The target was the phosphohistidine phosphatase SixA from Desulfovibrionaceae, and the starting binder was a helical minibinder of 85 residues.

Target sequence: MRIHLMQHGVCLSKELDKHQPLSPVGREQIEKSARAAQVLGLGFELIVTSPKTRTLETARIMAEYTGYPPSRIQVTDVVTAMTPAQKTLDYIRDYNGLESILIVGHLPSLGALASHILTTRTPVDIAIENGGLMQLEMDMTHQCGTLNWYLTPVQLGVIGES

Starting binder sequence: GKKELENLIYLLVLLIKYAKKGQIDEETVEEAEEKIRNELNLKELEKVKKKLDEMEKEDPSLKELKAYIEAYDAAVESIKEGKNQ

Structure prediction before any mutation:
């Protein structure tokens, strides 16, 4: 199973809007990242997001550019910022048989999830920027993972212009 | 249980590491504080404090999270003393 991880785009401060939607700059970056996903030919059989406005908006933009029906986006509380990695993995295992999924979430939990998939005992620090995209390959039989790639927002912007 | 507490400590440490890089929003900090307040008893708070003391030797930025946990613990003790007297 290819597991794609994306941190939501840059959002407004709580002082400007308590729901913290994507900022204009953050929305523009997510559109560039989504266009890069389209150029790369990425397709998702499942898009999962937390219930936060910033992750919902990020997930909808990704869905639009990759041909995923926005009405099929799954909203769940097991990809929130403070969700333990094992809880997210238990959710993903219910979708065993899918080939490609996208999770739009938050730090620190996305970093913890990536580390948990890639290591067995000693965690590693994983960098995931706002609007960056990571692809992991998980072997569901041996419960081990491979980092296929990570693309920064800047790199995705370059790819999306090609 | 023990595993849940270890997971929470790990996520709190990561939260601080990412926050130092400017990668964490205020809502995430508030979510972490709410988990501490709602999910930990006094014995578990002492374990978190002890673990953070050990980690602070290597990462002094954990001092702010310790101060929050200490203030919460002190408030709970004050309430118990008032009710038991």
């Amino acid at each position: 199973m290819r597991i794609h991880l994306m941190q939501h785009g840059v959002c407004l401060s709580k002082e400007l809007d308590k729901h913290q939607p994507l900022s204009p700059v953050g929305r523009e970056q997510i559109e560039k990242s989504a266009r890069a996903a389209q150029v790369l030919g990425l397709g998702f059989e499942l898009i999962v997001t937390s219930p936060k406005t910033r992750t919902l908006e990020t997930a909808r933009i990704m869905a639009e550019y990759t041909g995923y029906p926005p009405s099929r986006i799954q909203v769940t509380d097991v990809v929130t910022a403070m969700t333990p990695a094992q809880k997210t993995l238990d959710y993903i295992r219910d979708y065993n048989g899918l080939e490609s999924i996208l999770i739009v979430g938050h730090l620190p939990s996305l970093g913890a999830l990536a580390s948990h998939i890639l290591t067995t005992r000693t965690p590693v620090d994983i960098a995931i920027e706002n609007g960056g995209l990571m692809q992991l390959e998980m072997d569901m039989t041996h419960q081990c993972g491979t980092l296929n790639w990570y693309l920064t927002p800047v790199q995705l912007g370059v790819i999306g212009e090609s | 249980g023990k595993k849940e507490l270890e997971n929470l400590i790990y996520l709190l440490v990561l939260l601080i590491k990412y926050a130092k890089k400017g990668q964490i929003d205020e809502e995430t900090v508030e979510e972490a504080e709410e988990k501490i307040r709602n999910e930990l008893n006094l014995k578990e708070l002492e374990k978190v404090k002890k673990k953070l003391d050990e980690m602070e030797k290597e990462d002094p930025s954990l001092k702010e999270l310790k101060a929050y946990i200490e203030a919460y613990d002190a408030a709970v003790e004050s309430i118990k003393e008032g009710k038991n007297q």

The site on SixA combined a largely nonpolar surface, formed by Ala81, Met82, Pro84, Leu107, Pro108, Ala112 and Pro123, with a basic region comprising Lys14, Lys52 and Arg54. The binder presented its first helix mainly to the nonpolar surface, while the following loop and second helix brought acidic side chains to the basic region. All structures and changes in binding described here were computed, and none was observed experimentally. Each design was compared with the best obtained up to that point, termed the reference.

The first design carried E27D in the second helix, where the binder's Glu27 had packed against the target's Lys52 and formed salt bridges with Lys52 and Arg54. Predicted affinity following the mutation turned out higher. Asp27 kept the salt bridges without the packing, and the binder's Asp25 now packed against Arg54. The shorter side chain may have let the acidic segment settle more closely against the target. This design became the reference.

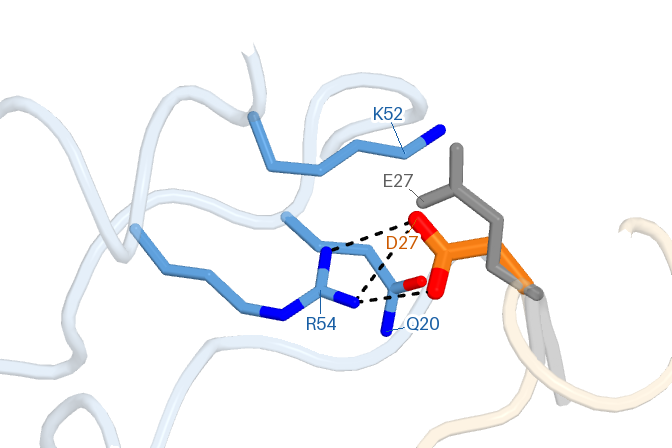
E27D beside the target's Gln20, Lys52 and Arg54, with the old side chain in gray, the new one in orange and target residues in blue. These views use one predicted model apiece and draw its polar contacts as dashes; the text counts only contacts that most of the models share.

The next design combined L8F, L42K and L65I. The binder's Leu8 had only grazed the target's Met82, and the other two positions had no persistent contact. Modelled engagement of the target was essentially unchanged, and the reference stood. Phe8 remained marginal to the interface, so its larger ring apparently added little. The binder's Leu11 gained contacts with Thr83 and Ser109 and its Tyr18 a hydrogen bond to Asp125, while its Leu15 left Pro108.

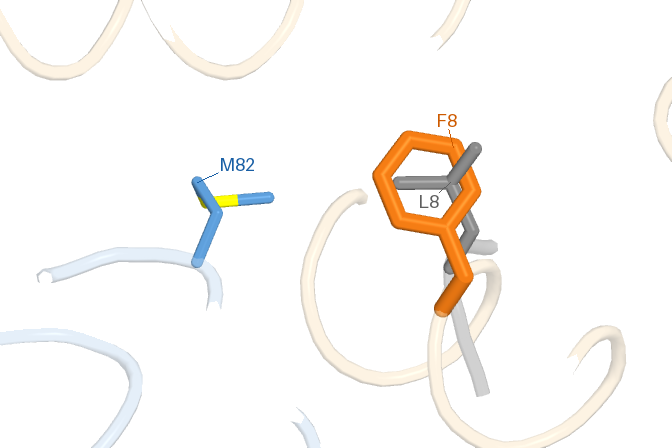
L8F and the target's Met82.

L42K was then paired with L15H and E77K. Of the replaced residues, only Leu15 had a stable contact, with the target's Pro108. Assessed in silico, the variant appeared to be a weaker binder. His15 lay against Met82 instead, and the binder's Asn7 lost the target's Pro84, although new hydrogen bonds formed elsewhere. A polar imidazole plausibly suited the proline surface less well than leucine, but its effect was not isolated.

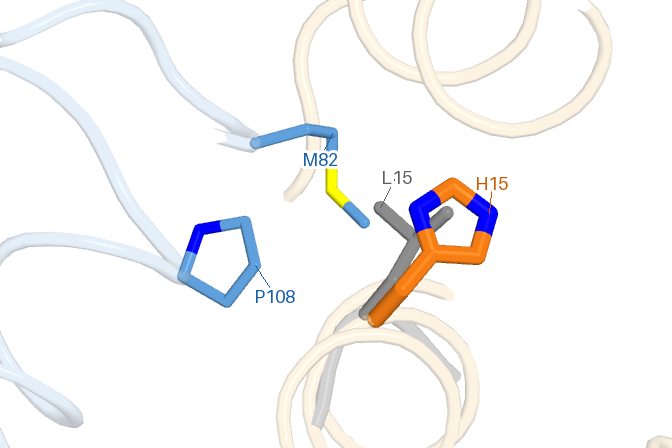
L15H with the target's Met82 and Pro108.

Another design joined L15H to K2E, again replacing the leucine on the target's Pro108, together with a lysine that made no lasting contact. Predicted binding deteriorated sharply. His15 scarcely reached Pro108, and Glu2 stayed clear of the target. Histidine was again the likelier cause, although the contacts did not explain why this loss was so much larger.

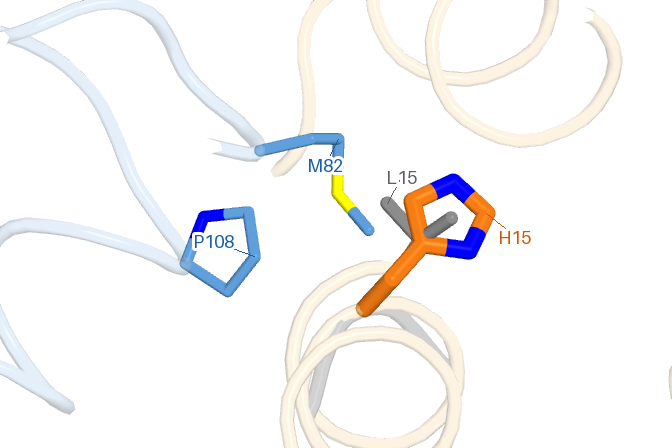
L15H in the K2E-containing design, shown with the target's Met82 and Pro108.

L15I alone exchanged the same Pro108-contacting leucine for its isomer. Computed affinity proved lower. Ile15 touched both Met82 and Pro108, but the binder's Leu11 lost Pro84, and its Glu31 lost the hydrogen bonds it made in the reference to the target's Thr80 and Met82 backbone. Hydrophobicity therefore seemed insufficient here, and branching close to the backbone may have disturbed the surrounding fit.

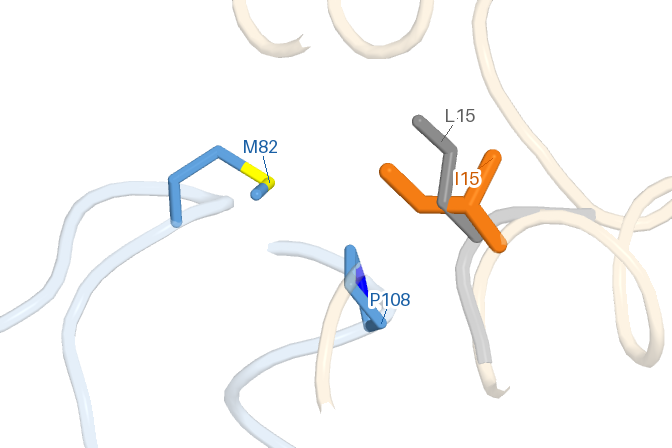
L15I with the target's Met82 and Pro108.

L12Q, Y18W and E31W were introduced together. The binder's Leu12 had packed on Met82, its Tyr18 had covered Leu107 and Pro108 while hydrogen bonding to the Ile126 backbone, and its Glu31 had engaged Thr80 and Met82. Predicted engagement waned severely, and the binder could not be placed reliably on the target. Lost hydrogen bonds, the bulk of two tryptophans and a polar replacement for leucine could each have contributed.

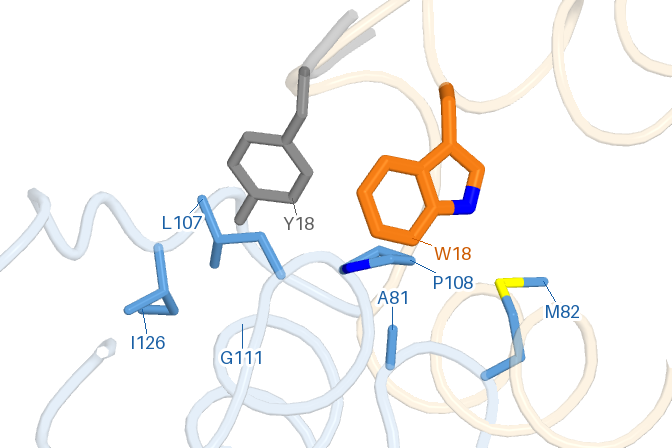
Y18W, with the variant laid onto the earlier design's pose, near target residues including Leu107, Pro108 and Ile126.

T28I replaced a binder threonine that rested on the target's Ala81. In silico, the mutation made little difference to binding and was not retained. Ile28 still packed on Ala81. The binder's Glu31 traded its contacts with Thr80 and Met82 for a salt bridge to Lys52, and its Tyr18 gained a hydrogen bond to Asp125, so gains and losses may have cancelled.

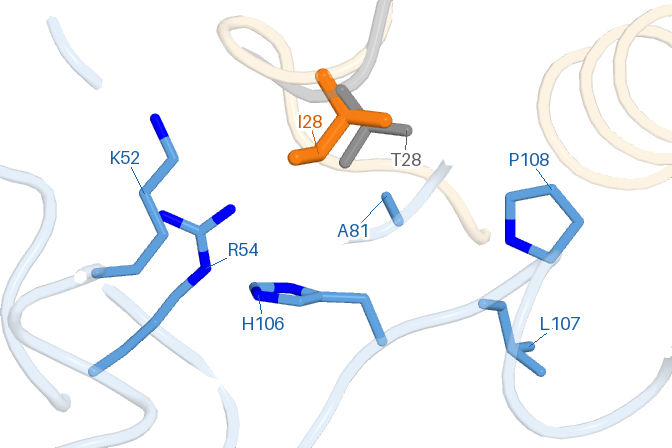
T28I among target residues including Lys52, Arg54, Ala81 and His106.

N7D and L45A altered, respectively, an asparagine lying against the target's Pro84 and a third-helix leucine without regular target contact. Predicted binding remained comparable, and the reference was kept. Asp7, similar in size and shape to asparagine, preserved the Pro84 contact, which suggested that this contact did not depend on the amide.

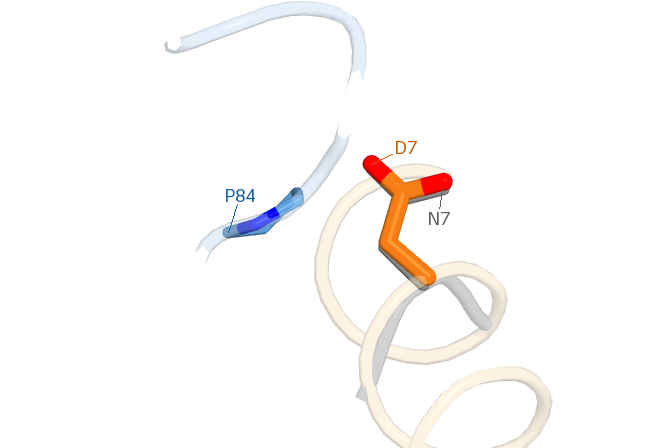
N7D and the target's Pro84.

The following design carried N41T, Y68F and E81N, in a loop and the fourth helix of the binder, where none of the original residues consistently touched the target. Affinity was predicted to be higher. The new residues also stayed off the target, and the only added contact was between the binder's Leu15 and the target's Met82. An indirect effect through the binder's fold was possible, but the contacts offered little explanation. All three mutations entered the reference.

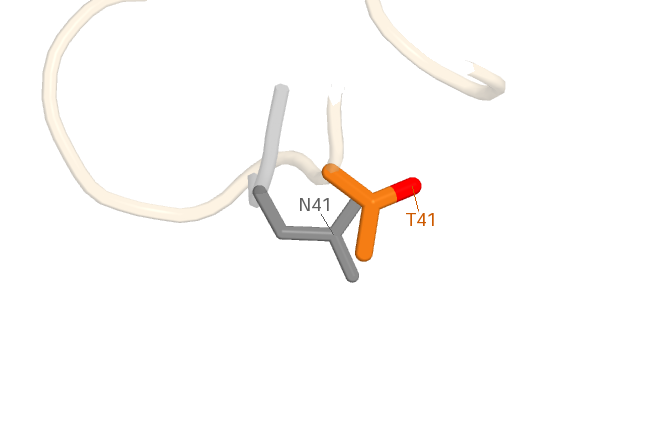
N41T, with no target residue close enough to be drawn.

L8F was next combined with D27E, which restored the original glutamate. The binder's Leu8 had been at the fringe of Met82, and its Asp27 had paired with Lys52 and Arg54. Computed engagement persisted at about the same level, and neither mutation was kept. Phe8 now packed on Met82, while Glu27 retained the salt bridges and packed on Lys14 and Lys52. Elsewhere, the binder's Leu14 lost Pro108, and its Glu26 and Glu31 lost hydrogen bonds to the target backbone. Either the mutations offset each other, or the advantage of aspartate depended on context.

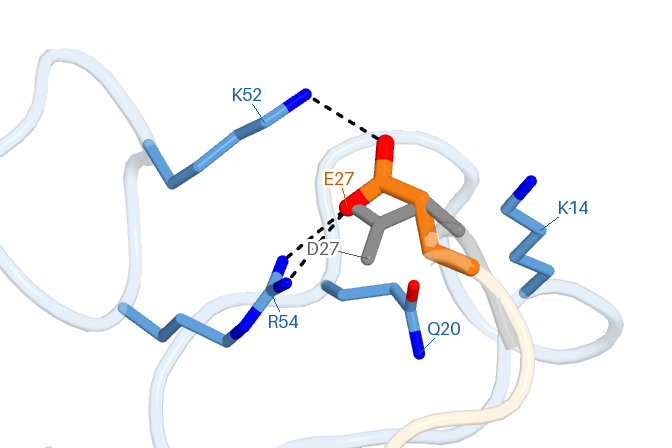
D27E with the target's Lys14, Gln20, Lys52 and Arg54.

A32E replaced a small binder side chain that packed on the target's Met82. Evaluated computationally, the variant appeared to bind less well. Glu32 touched Ala81 as well as Met82, and the binder's Asp27 and Thr28 gained contacts with Lys14 and Arg54, respectively. However, its Asp25 lost a hydrogen bond to the target's His8 and its packing on Arg54, and its Leu15 left Met82. A long, charged side chain on this nonpolar surface probably shifted the second helix.

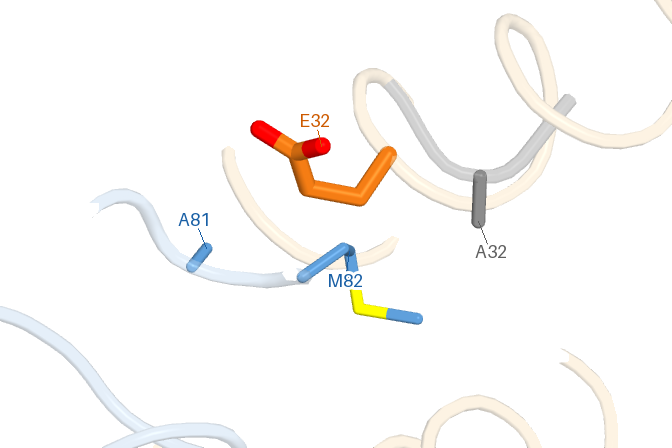
A32E with the target's Ala81 and Met82.

L12Y and D25N were made together. The binder's Leu12 had lain on Met82, while its Asp25 had hydrogen bonded to His8 and both packed and formed a salt bridge with Arg54. Modelled binding deteriorated greatly, and no dependable pose was obtained. Asparagine lacked the charge needed for that salt bridge, and tyrosine may have crowded Met82, but the two effects could not be separated.

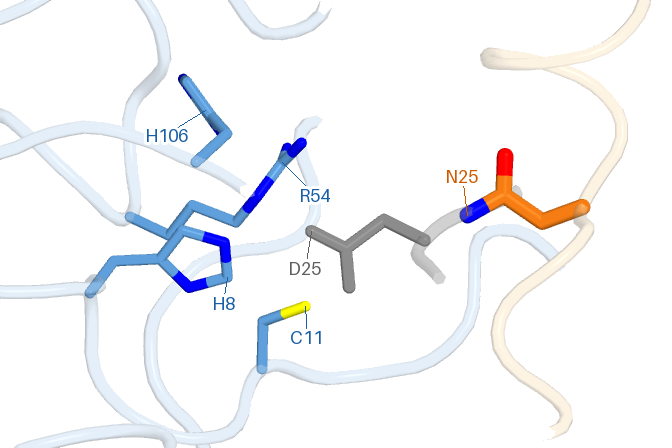
D25N, with the variant laid onto the earlier design's pose, near the target's His8, Cys11, Arg54 and His106.

L15D placed an acid where the binder's leucine, in the current reference, packed on the target's Met82. Predicted affinity came out lower. Asp15 lay against Pro108, the binder's Ile24 lost Leu107, and its Glu26 approached the like-charged Glu15 of the target. The cost of shielding a carboxylate from water against nonpolar residues was a likely cause.

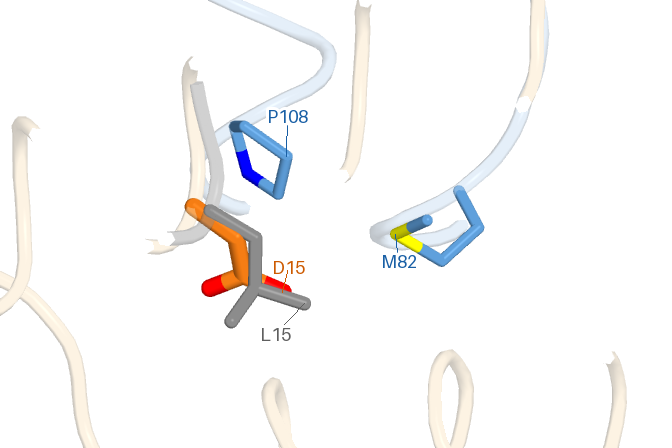
L15D with the target's Met82 and Pro108.

Y10W was paired with D25I. The binder's Tyr10 had packed on Ala112 and Pro123, and its Asp25 had engaged His8 and Arg54. Modelled engagement fell steeply, leaving the binder's position uncertain. Both designs that removed the carboxylate at position 25 had thus lost a well-defined pose, which pointed to its importance. Each carried a second mutation, however, and here the larger indole might also have fitted poorly.

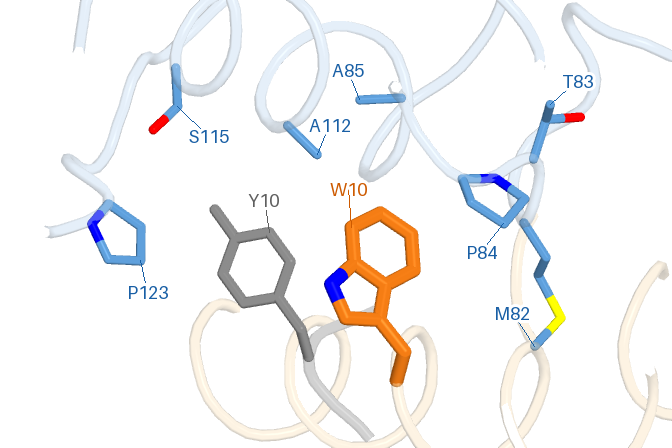
Y10W near target residues including Pro84, Ala112, Ser115 and Pro123.

N7D was then combined with E70K. The binder's Asn7 had contacted the target's Pro84, whereas Glu70, in the fourth helix, had no sustained contact. In silico, the variant appeared to be a better binder, and it became the reference. Asp7 kept Pro84, Lys70 stayed off the target, and the binder's Leu15 lost its contact with Met82. These contacts did not account for the gain. The earlier neutral result with N7D hinted at a role for E70K, but neither mutation was tested alone.

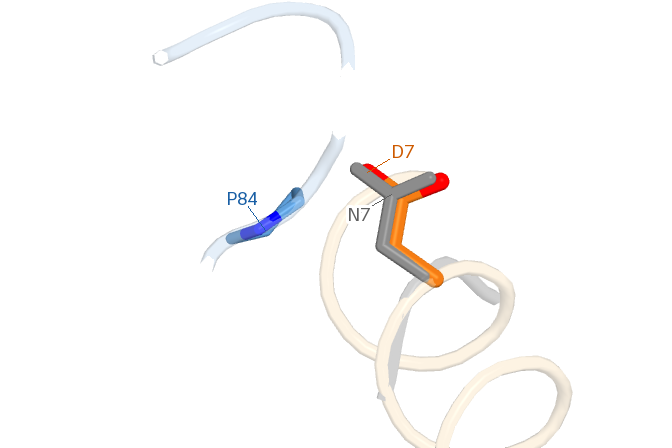
N7D in the E70K-containing design, shown with the target's Pro84.

L15Q replaced the binder's leucine, now resting on the target's Pro108, with an uncharged polar residue. Predicted binding worsened, and the reference was retained. Gln15 reached both Met82 and Pro108, but the binder's Leu14 lost Ala112. Together with the other substitutions here, this suggested that the position required both the nonpolar character and the shape of leucine.

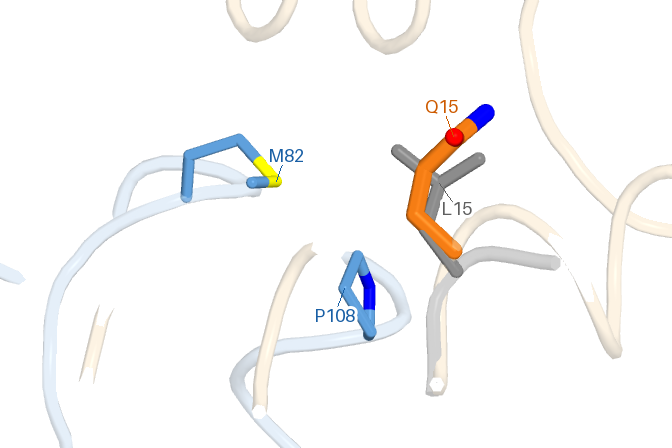
L15Q with the target's Met82 and Pro108.

The best design overall carried N7D, E27D, N41T, Y68F, E70K and E81N. It was predicted to bind far better than the starting binder, with a confidently modelled interface.

Final binder sequence: GKKELEDLIYLLVLLIKYAKKGQIDEDTVEEAEEKIRNELTLKELEKVKKKLDEMEKEDPSLKELKAFIKAYDAAVESIKNGKNQ

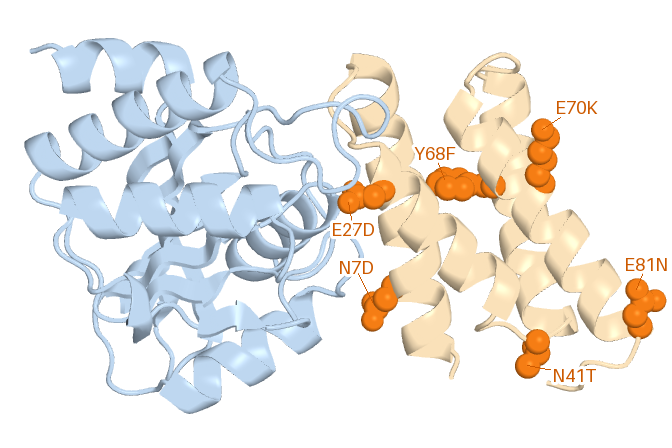
The final complex, with the target in pale blue, the binder in pale orange and the side chains that differ from the start as orange spheres.

Taken together, the predictions favored a binder whose first helix covered the nonpolar surface of SixA, with leucines at positions 11, 14 and 15 against Met82, Pro84, Pro108 and Ala112. Leucine at 15 was the best-supported preference. Tyr10 and Tyr18 flanked these leucines, packing on the target's Pro123 and Leu107, respectively, and the binder's Lys17 paired with Asp125, although none of the three was varied alone. The basic region was best served by acids: Asp25 against His8 and Arg54, an acid at 27, tentatively aspartate, against Lys52 and Arg54, and Glu26 and Glu30 beside Lys14. Near the target's Thr80 and Met82, the favored design kept a hydrogen-bonding Glu31 and a small Ala32, while binder positions 7, 8 and 28 appeared more tolerant. The predictions argued against polar, charged or β-branched residues at 15 and glutamate at 32 and, less conclusively, against removing the charge at 25, replacing Leu12 or placing tryptophan at 10, 18 or 31.